Redesigning a helical minibinder against an Anaerostipes Spo0A homolog

The target was a stage 0 sporulation protein A homolog from Anaerostipes, possibly just one domain of it. The site lay along a helix near its C-terminus and took in a neighbouring strand and a helical patch from earlier in the chain. All structures and binding effects here were predicted by computation, and none was measured.

Target sequence: MVQRIVICDDNKKELEDAARLIREFFDEIKKDIEITQYRSGQSLVEDCQNGKIYPDILFIDIEMNGLTGIETVKYINQSIPQCSVVYMTNYLEYATEVYTTDHIYYVMKYELKQRLPEIYQKWLHLNQEYNEKVQIPIKNSGFEIVRLKDILYAERKNRITYIFTEKKVIQTKMKIVELEEILDESKIVRCHASFMVGMCHIIRFQREEILVKDGTKIPVSRRYQKEVREKYLQWFESHLF

Starting binder, 68 residues: NFFERQLTSLSNFGDFLRQVIAIGDAADGDDEDAAADRALARRARRILRRVRRIRRRLRRQYRRYLRQ

Predicted complex (target, then binder):
Amino acid sequence: MVQRIVICDDNKKELEDAARLIREFFDEIKKDIEITQYRSGQSLVEDCQNGKIYPDILFIDIEMNGLTGIETVKYINQSIPQCSVVYMTNYLEYATEVYTTDHIYYVMKYELKQRLPEIYQKWLHLNQEYNEKVQIPIKNSGFEIVRLKDILYAERKNRITYIFTEKKVIQTKMKIVELEEILDESKIVRCHASFMVGMCHIIRFQREEILVKDGTKIPVSRRYQKEVREKYLQWFESHLF
Amino acid sequence: NFFERQLTSLSNFGDFLRQVIAIGDAADGDDEDAAADRALARRARRILRRVRRIRRRLRRQYRRYLRQ
Repeated sequence: MVQRIVICDDNKKELEDAARLIREFFDEIKKDIEITQYRSGQSLVEDCQNGKIYPDILFIDIEMNGLTGIETVKYINQSIPQCSVVYMTNYLEYATEVYTTDHIYYVMKYELKQRLPEIYQKWLHLNQEYNEKVQIPIKNSGFEIVRLKDILYAERKNRITYIFTEKKVIQTKMKIVELEEILDESKIVRCHASFMVGMCHIIRFQREEILVKDGTKIPVSRRYQKEVREKYLQWFESHLF
Repeated sequence: NFFERQLTSLSNFGDFLRQVIAIGDAADGDDEDAAADRALARRARRILRRVRRIRRRLRRQYRRYLRQ
């Protein structure tokens, strides 16, 4: 599948230099990509609004005249949430406003070449997590397709397993142990005989209890405490940036 | 706001890391379980140092943001 890379920088020379470095990197790893260059955030936003472009990865300068990099990324975060953002800058200090946006990397322009392998690996990891899906059997021989990242937790109660997701609650006859067989254990872990939890949705992890981002408190039984602790530490370390 | 959410998240994870460390420090056997607990504690200590650096940077950035 061809990936759409967008580079946005109002400085023509720096824009062309970034495009060249990015092209060289993807050529070296033998990946087909399409690079589209923009010299303003406004023109990028307009093309996104008109359906002319749908970026997979956006490399964007923070300091641009007119619509700023931060303002542009706020639009992208809202309208194209799958798009991964890499900020580029010439300055050593971080602009505090970058923390008001979702982005996967912040790089000095002079370090772009050296950091591209690391940026690409981060993007691969996050893209796989964002799109990974599972089929959950439901009543009447049907299936629900659910993204793994959308699963907050699952609870087995009275022969029915309730899977609480970002959007809805799914009911399945699958037992928790059967769910363990089809769900990626590095992302969703069993914490109790009757419960599983999505690690990216944990707000607070305590010895006997997990607080999920929707306010739900999930028990952690003694039998599972060691395994859950180990898996959560591994998960958090791989996502700590 | 964003800064408060991030600082709270890092504080909560810090508490989890300290829990892992305390369990490993209390492990005094030479069996497989005790060795695993101590290894996880060592890893948690490295991560905790990194978390503390990130928190300090975010607090400085938050103070700067509040003065704007």

The binder began with two helices against this site. On the first, F13 and F16 met the target's Y232, with F13 also reaching F236 and F16 reaching F205, R229 and L233. On the second, L40, R43 and I47 lined up against the target's L233. Each variant was built on the best design so far and compared with it.

Variant 1. L17->R/A44->W was predicted to be severely damaging. Both binder residues had only grazed the target's L233, and afterwards no binding pose could be placed with confidence. A charge or a bulky ring may have fitted poorly beside that leucine, but the two effects could not be separated.

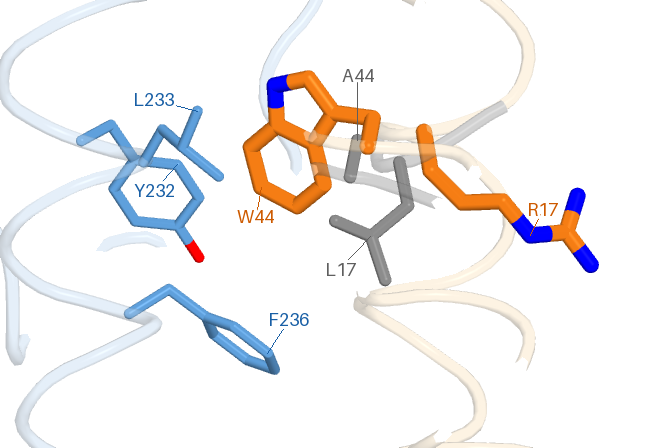
L17->R/A44->W near the target's Y232, L233 and F236, with old side chains in gray, new ones in orange and target residues in blue. In every panel, a dashed line is a polar contact in that particular model; the description keeps to bonds found in a majority of the models.

Variant 2. F16->D ranked far lower. The phenylalanine had nestled among the target's F205, R229, Y232 and L233, and with aspartate there was no reliable pose. Trading a large ring for a short, charged group probably removed central packing and put a carboxylate in largely nonpolar surroundings.

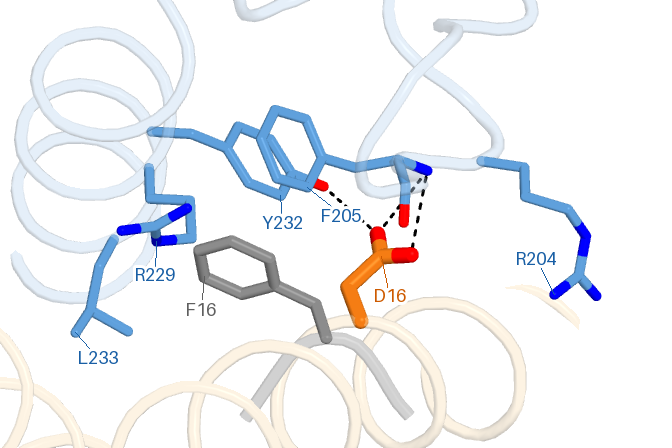
F16->D with the target's F205, R229, Y232 and L233.

Variant 3. F2->L/A44->T also ranked far lower. The binder's F2 had rested on the target's Y99, while A44 sat at the edge of L233. The variant had no dependable pose, so its contacts could not show whether the lost ring or the polar, branched threonine was responsible.

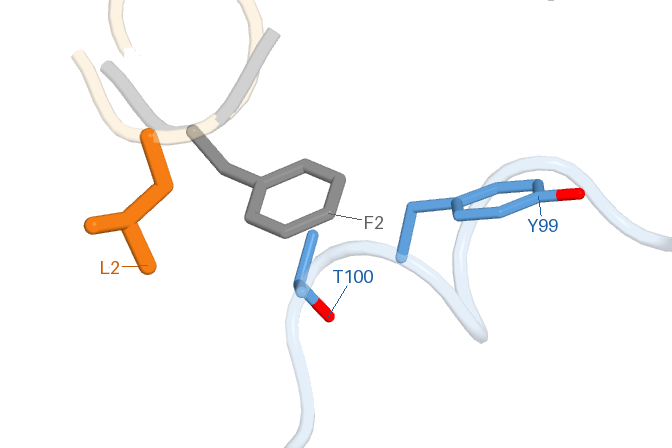
F2->L beside the target's Y99 and T100, with the variant laid onto the earlier pose.

Variant 4. For L40->R/R50->K, the prediction was heavy damage. On the second helix, L40 had covered the target's E230 and L233, and R50 had leaned on L240. The pose became uncertain. Since lysine kept the charge at position 50, charging the leucine's position seemed the likelier cause, though it was not tested alone.

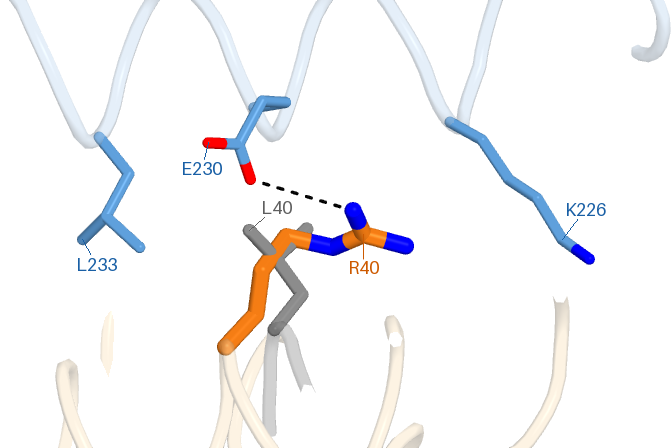
L40->R near the target's K226, E230 and L233.

Variant 5. N12->Y/F16->W fell far down the ranking. N12 had made a hydrogen bond to the backbone of the target's I203 and touched R204, while F16 had filled the neighbouring pocket. No convincing pose emerged. Larger rings one helical turn apart may have crowded this spot, or the asparagine's bond may have been missed.

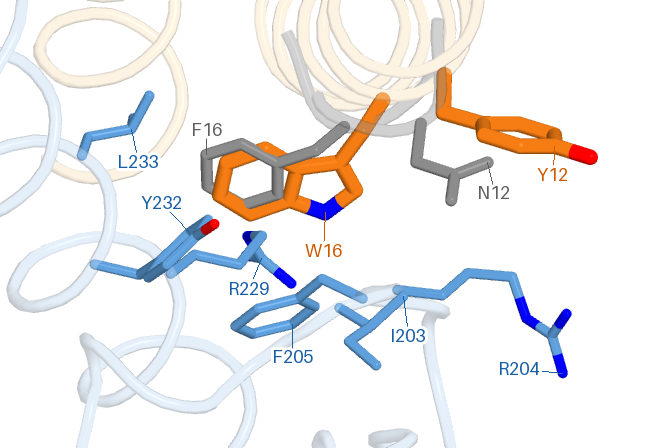
N12->Y/F16->W among the target's I203, R204, F205, Y232 and L233.

Variant 6. F2->W/Q6->R was predicted to be advantageous, and both mutations were carried forward. Tryptophan kept the contact with the target's Y99, extended to T100 and formed a hydrogen bond to the Y99 backbone, something phenylalanine's ring cannot do. Position 6 went from no steady contact to brushing F241. Elsewhere, the binder's R43 gained a hydrogen bond to Q234, and V20 loosened from R229 and L233. The tryptophan offered a plausible explanation, but the gain belonged to the pair.

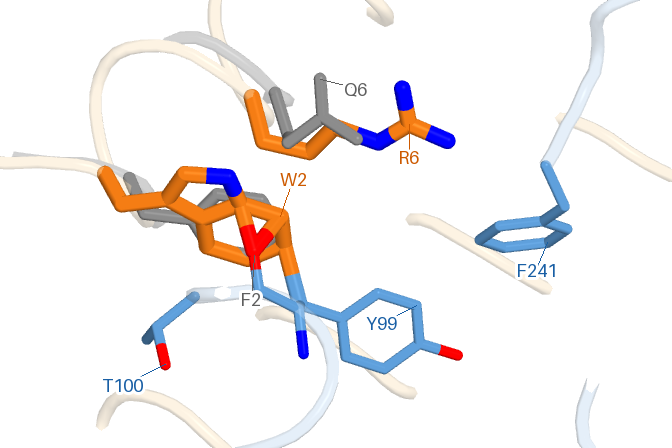
F2->W/Q6->R with the target's Y99, T100 and F241.

Variant 7. F13->E/L40->K ranked far below the new best design. F13 had lain against the target's aromatic Y232 and F236, and L40 against R229, E230 and L233. With a charge replacing a hydrophobic side chain on each helix, no pose was trustworthy, and either mutation could have been the reason.

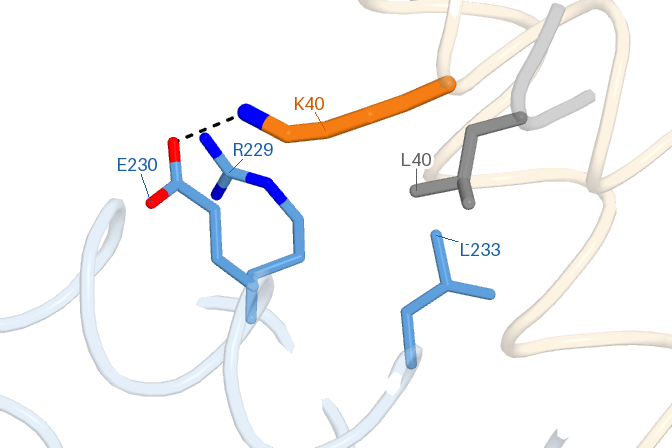
L40->K near the target's R229, E230 and L233.

Variant 8. N12->F/F13->W was predicted to be strongly damaging. F12 spread over the target's I203, R204, F205 and Y232 but gave up the hydrogen bond to I203. W13 kept F236 and exchanged Y232 for L240. Other contacts rearranged, and the binder lost the W2 bond to Y99 and the Q19 contact with R207. The added aromatic surface apparently did not make up for what it displaced.

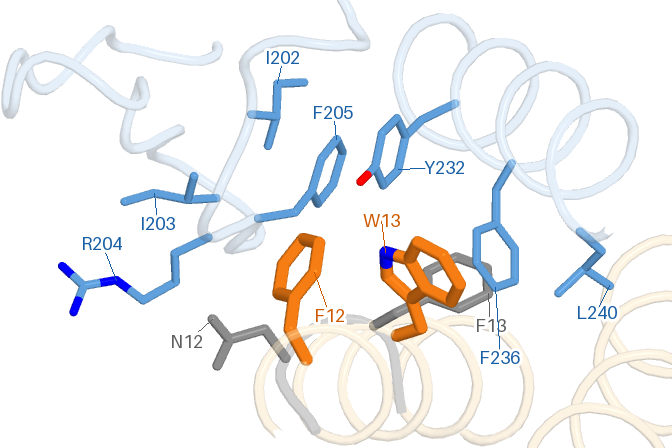
N12->F/F13->W with the target's I203, R204, F205, Y232, F236 and L240.

Variant 9. R43->E/A44->L ranked much lower. The binder's R43 had touched L233, hydrogen-bonded to Q234 and formed a salt bridge with E237, while A44 had just reached L233. The new pose was unreliable. Glutamate would be expected to repel the target's E237, and leucine may have needed more room than alanine left.

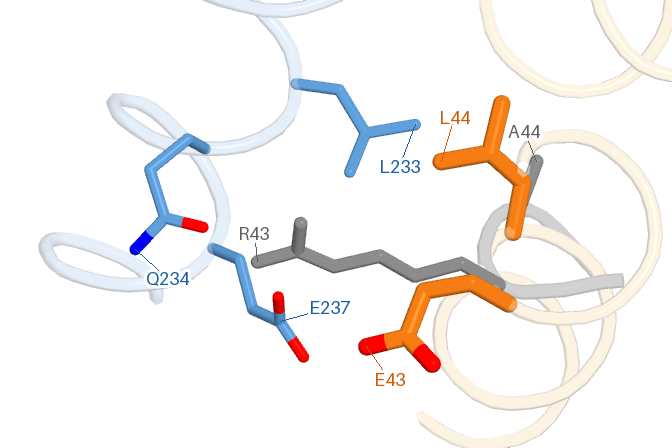
R43->E/A44->L near the target's L233, Q234 and E237, with the variant laid onto the earlier pose.

Variant 10. A36->M was predicted to be damaging. At the rim of the interface, alanine had skimmed the target's K226, and methionine merely skimmed E230 instead. The binder's R50 gained contact with F241, but L17 came off L233 and R43 lost its bond to Q234. The longer side chain seemed to disturb the fit while finding little to hold.

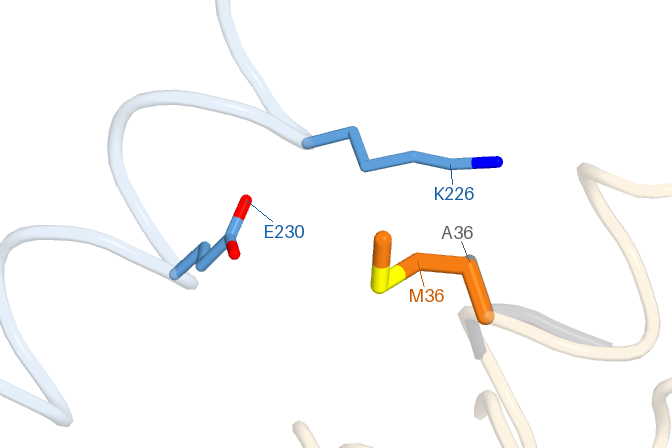
A36->M near the target's K226 and E230, with the old binder laid onto the new pose.

Variant 11. With F13->E/V20->P, the design ranked far lower and had no credible pose. F13 had covered the target's Y232 and F236, whereas V20 had only lightly touched R229 and L233. Glutamate was probably a poor partner for those rings, and proline may have distorted the first helix.

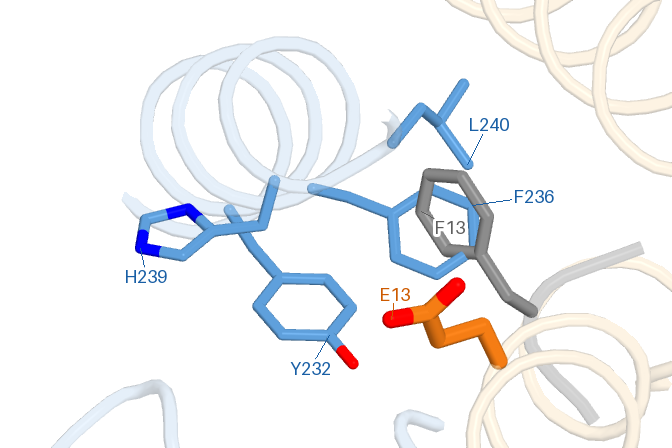
F13->E beside the target's Y232, F236, H239 and L240.

Variant 12. Q19->M ranked higher and joined the best design so far. Glutamine had contacted only the target's R207, but methionine also reached F205, Q206 and R229. Its flexible, nonpolar chain probably suited the phenylalanine ring and the hydrocarbon stems of the arginines. The binder's I23 picked up R207 and D33 packed against K226, while W2 and L58 let go of the patch around Y99. The predicted benefit survived those losses.

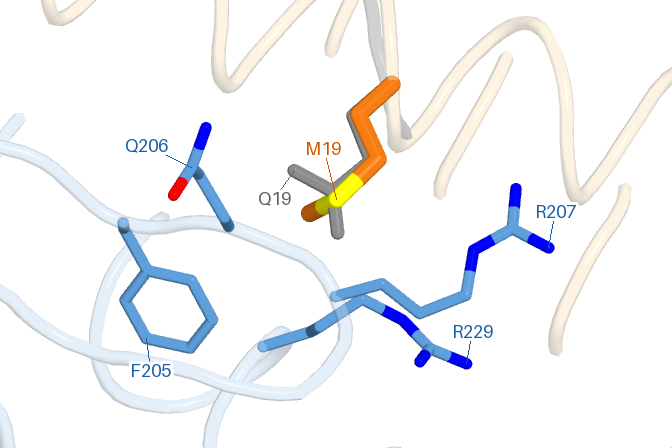
Q19->M with the target's F205, Q206, R207 and R229, with the old binder laid onto the new pose.

Variant 13. W2->Q/R57->K was predicted to be tolerated, with about the same rank, and was not kept. By now W2 had no steady contact, whereas Q2 touched the target's Y99 and hydrogen-bonded to D102. Neither side chain at position 57 held the target. The binder's F3 and Y65 gained contacts with T96 and T100, respectively, to no net effect, suggesting that this end was permissive.

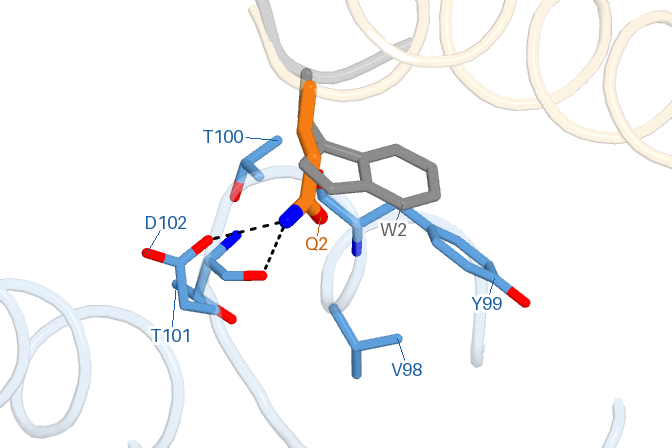
W2->Q near the target's Y99, T100 and D102, with the old binder laid onto the new pose.

Variant 14. The prediction for F13->M/L40->K was again severe damage. M13 retained the target's F236 but lost Y232, and K40 retained E230 and L233 but lost R229. Nearby, the binder's D37 lost a salt bridge with R229 and D33 left K226. New contacts, from F16 to F236 and from R43 to E230, evidently did not compensate. The missing ring, the added charge or both may have been costly.

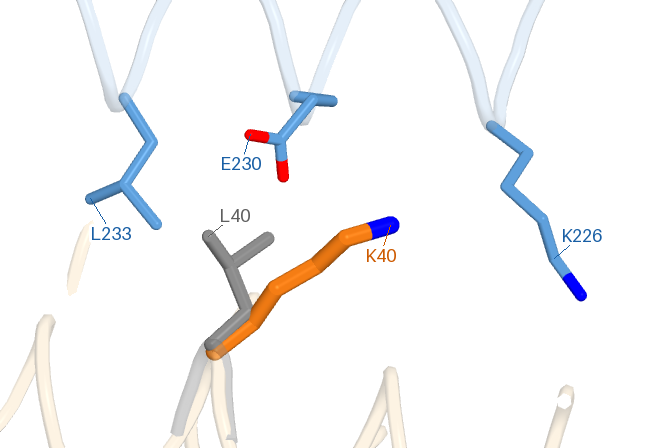
L40->K near the target's K226, E230 and L233, with the old binder laid onto the new pose.

Variant 15. W2->K/R43->H left the rank essentially unchanged and was set aside. Where tryptophan had been disengaged, lysine touched the target's T100 and formed a salt bridge with D102. H43 stayed on L233 and replaced arginine's salt bridge to E237 with a hydrogen bond. That bridge therefore looked replaceable, unless the two mutations had offset each other.

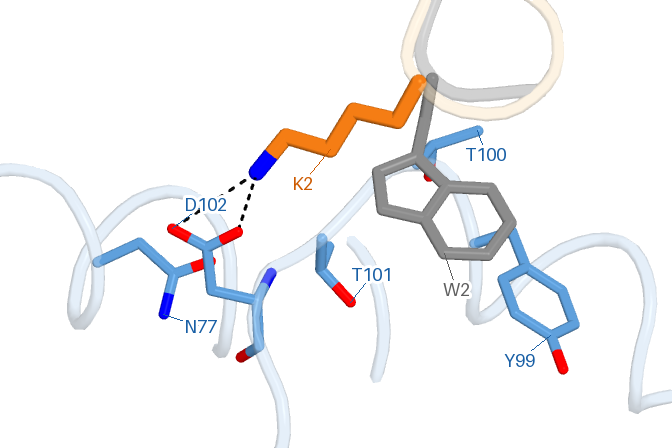
W2->K near the target's Y99, T100 and D102, with the old binder laid onto the new pose.

Variant 16. R43->H/I47->V was predicted to be advantageous, and both mutations were kept. Histidine again held the target's L233 and hydrogen-bonded to E237 in place of the salt bridge. Valine, shorter than isoleucine, released L233 but stayed against E237, and the pose shifted. Smaller side chains may have let the helix settle differently. Histidine had brought no gain in the previous pairing, which hinted at a role for valine without isolating it.

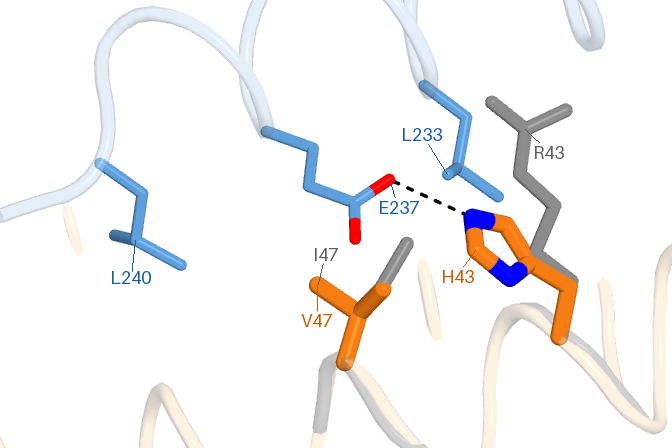
R43->H/I47->V with the target's L233, E237 and L240, with the old binder laid onto the new pose.

Variant 17. H43->Y/Q68->N was tolerated in the prediction, ranking about level, and was not adopted. Tyrosine preserved the L233 contact and the hydrogen bond to the target's E237, and also lay against that glutamate. At the binder's C-terminus, N68 lost a faint contact with E97. F13 gained L233 and Y65 gained E97, while I23 lost R229. Either polar ring seemed adequate at position 43.

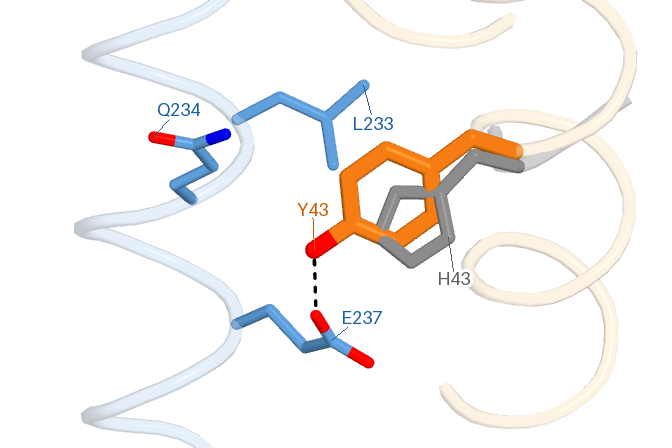
H43->Y with the target's L233, Q234 and E237.

The best design overall was variant 16, carrying F2->W/Q6->R/Q19->M/R43->H/I47->V. It ranked far higher than the start, and its interface was predicted with confidence.

Final binder: NWFERRLTSLSNFGDFLRMVIAIGDAADGDDEDAAADRALARHARRVLRRVRRIRRRLRRQYRRYLRQ

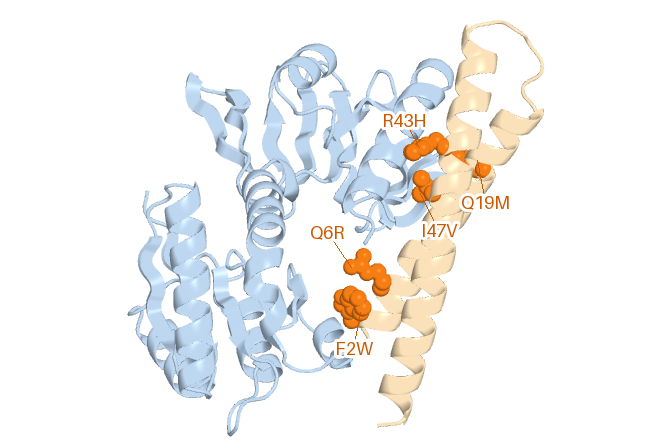
The final complex, with the target in pale blue, the binder in pale orange and side chains that differ from the start as orange spheres.

For this target, the predictions favored a hydrophobic core over F205, Y232, L233 and F236, supplied by the binder's F13, F16, L17 and L40. Position 16 had the most direct support, as the others were changed only in pairs. Beside this core, they favored methionine at 19, reaching toward the target's F205 and R207, and asparagine at 12, bonding to the I203 backbone. Position 43 suited a side chain that could cover L233 and donate a hydrogen bond to E237, with histidine best alongside valine at 47. Position 2 accepted tryptophan, glutamine or lysine.

The predictions argued against variants with a charge at 13, 16, 17 or 40, glutamate at 43, proline at 20, aromatic rings at 12, or replacements for the phenylalanines at 13 and 16, although most of that evidence came from paired mutations. They also favored keeping alanine at 36 and 44, since every variant with a larger side chain there ranked lower.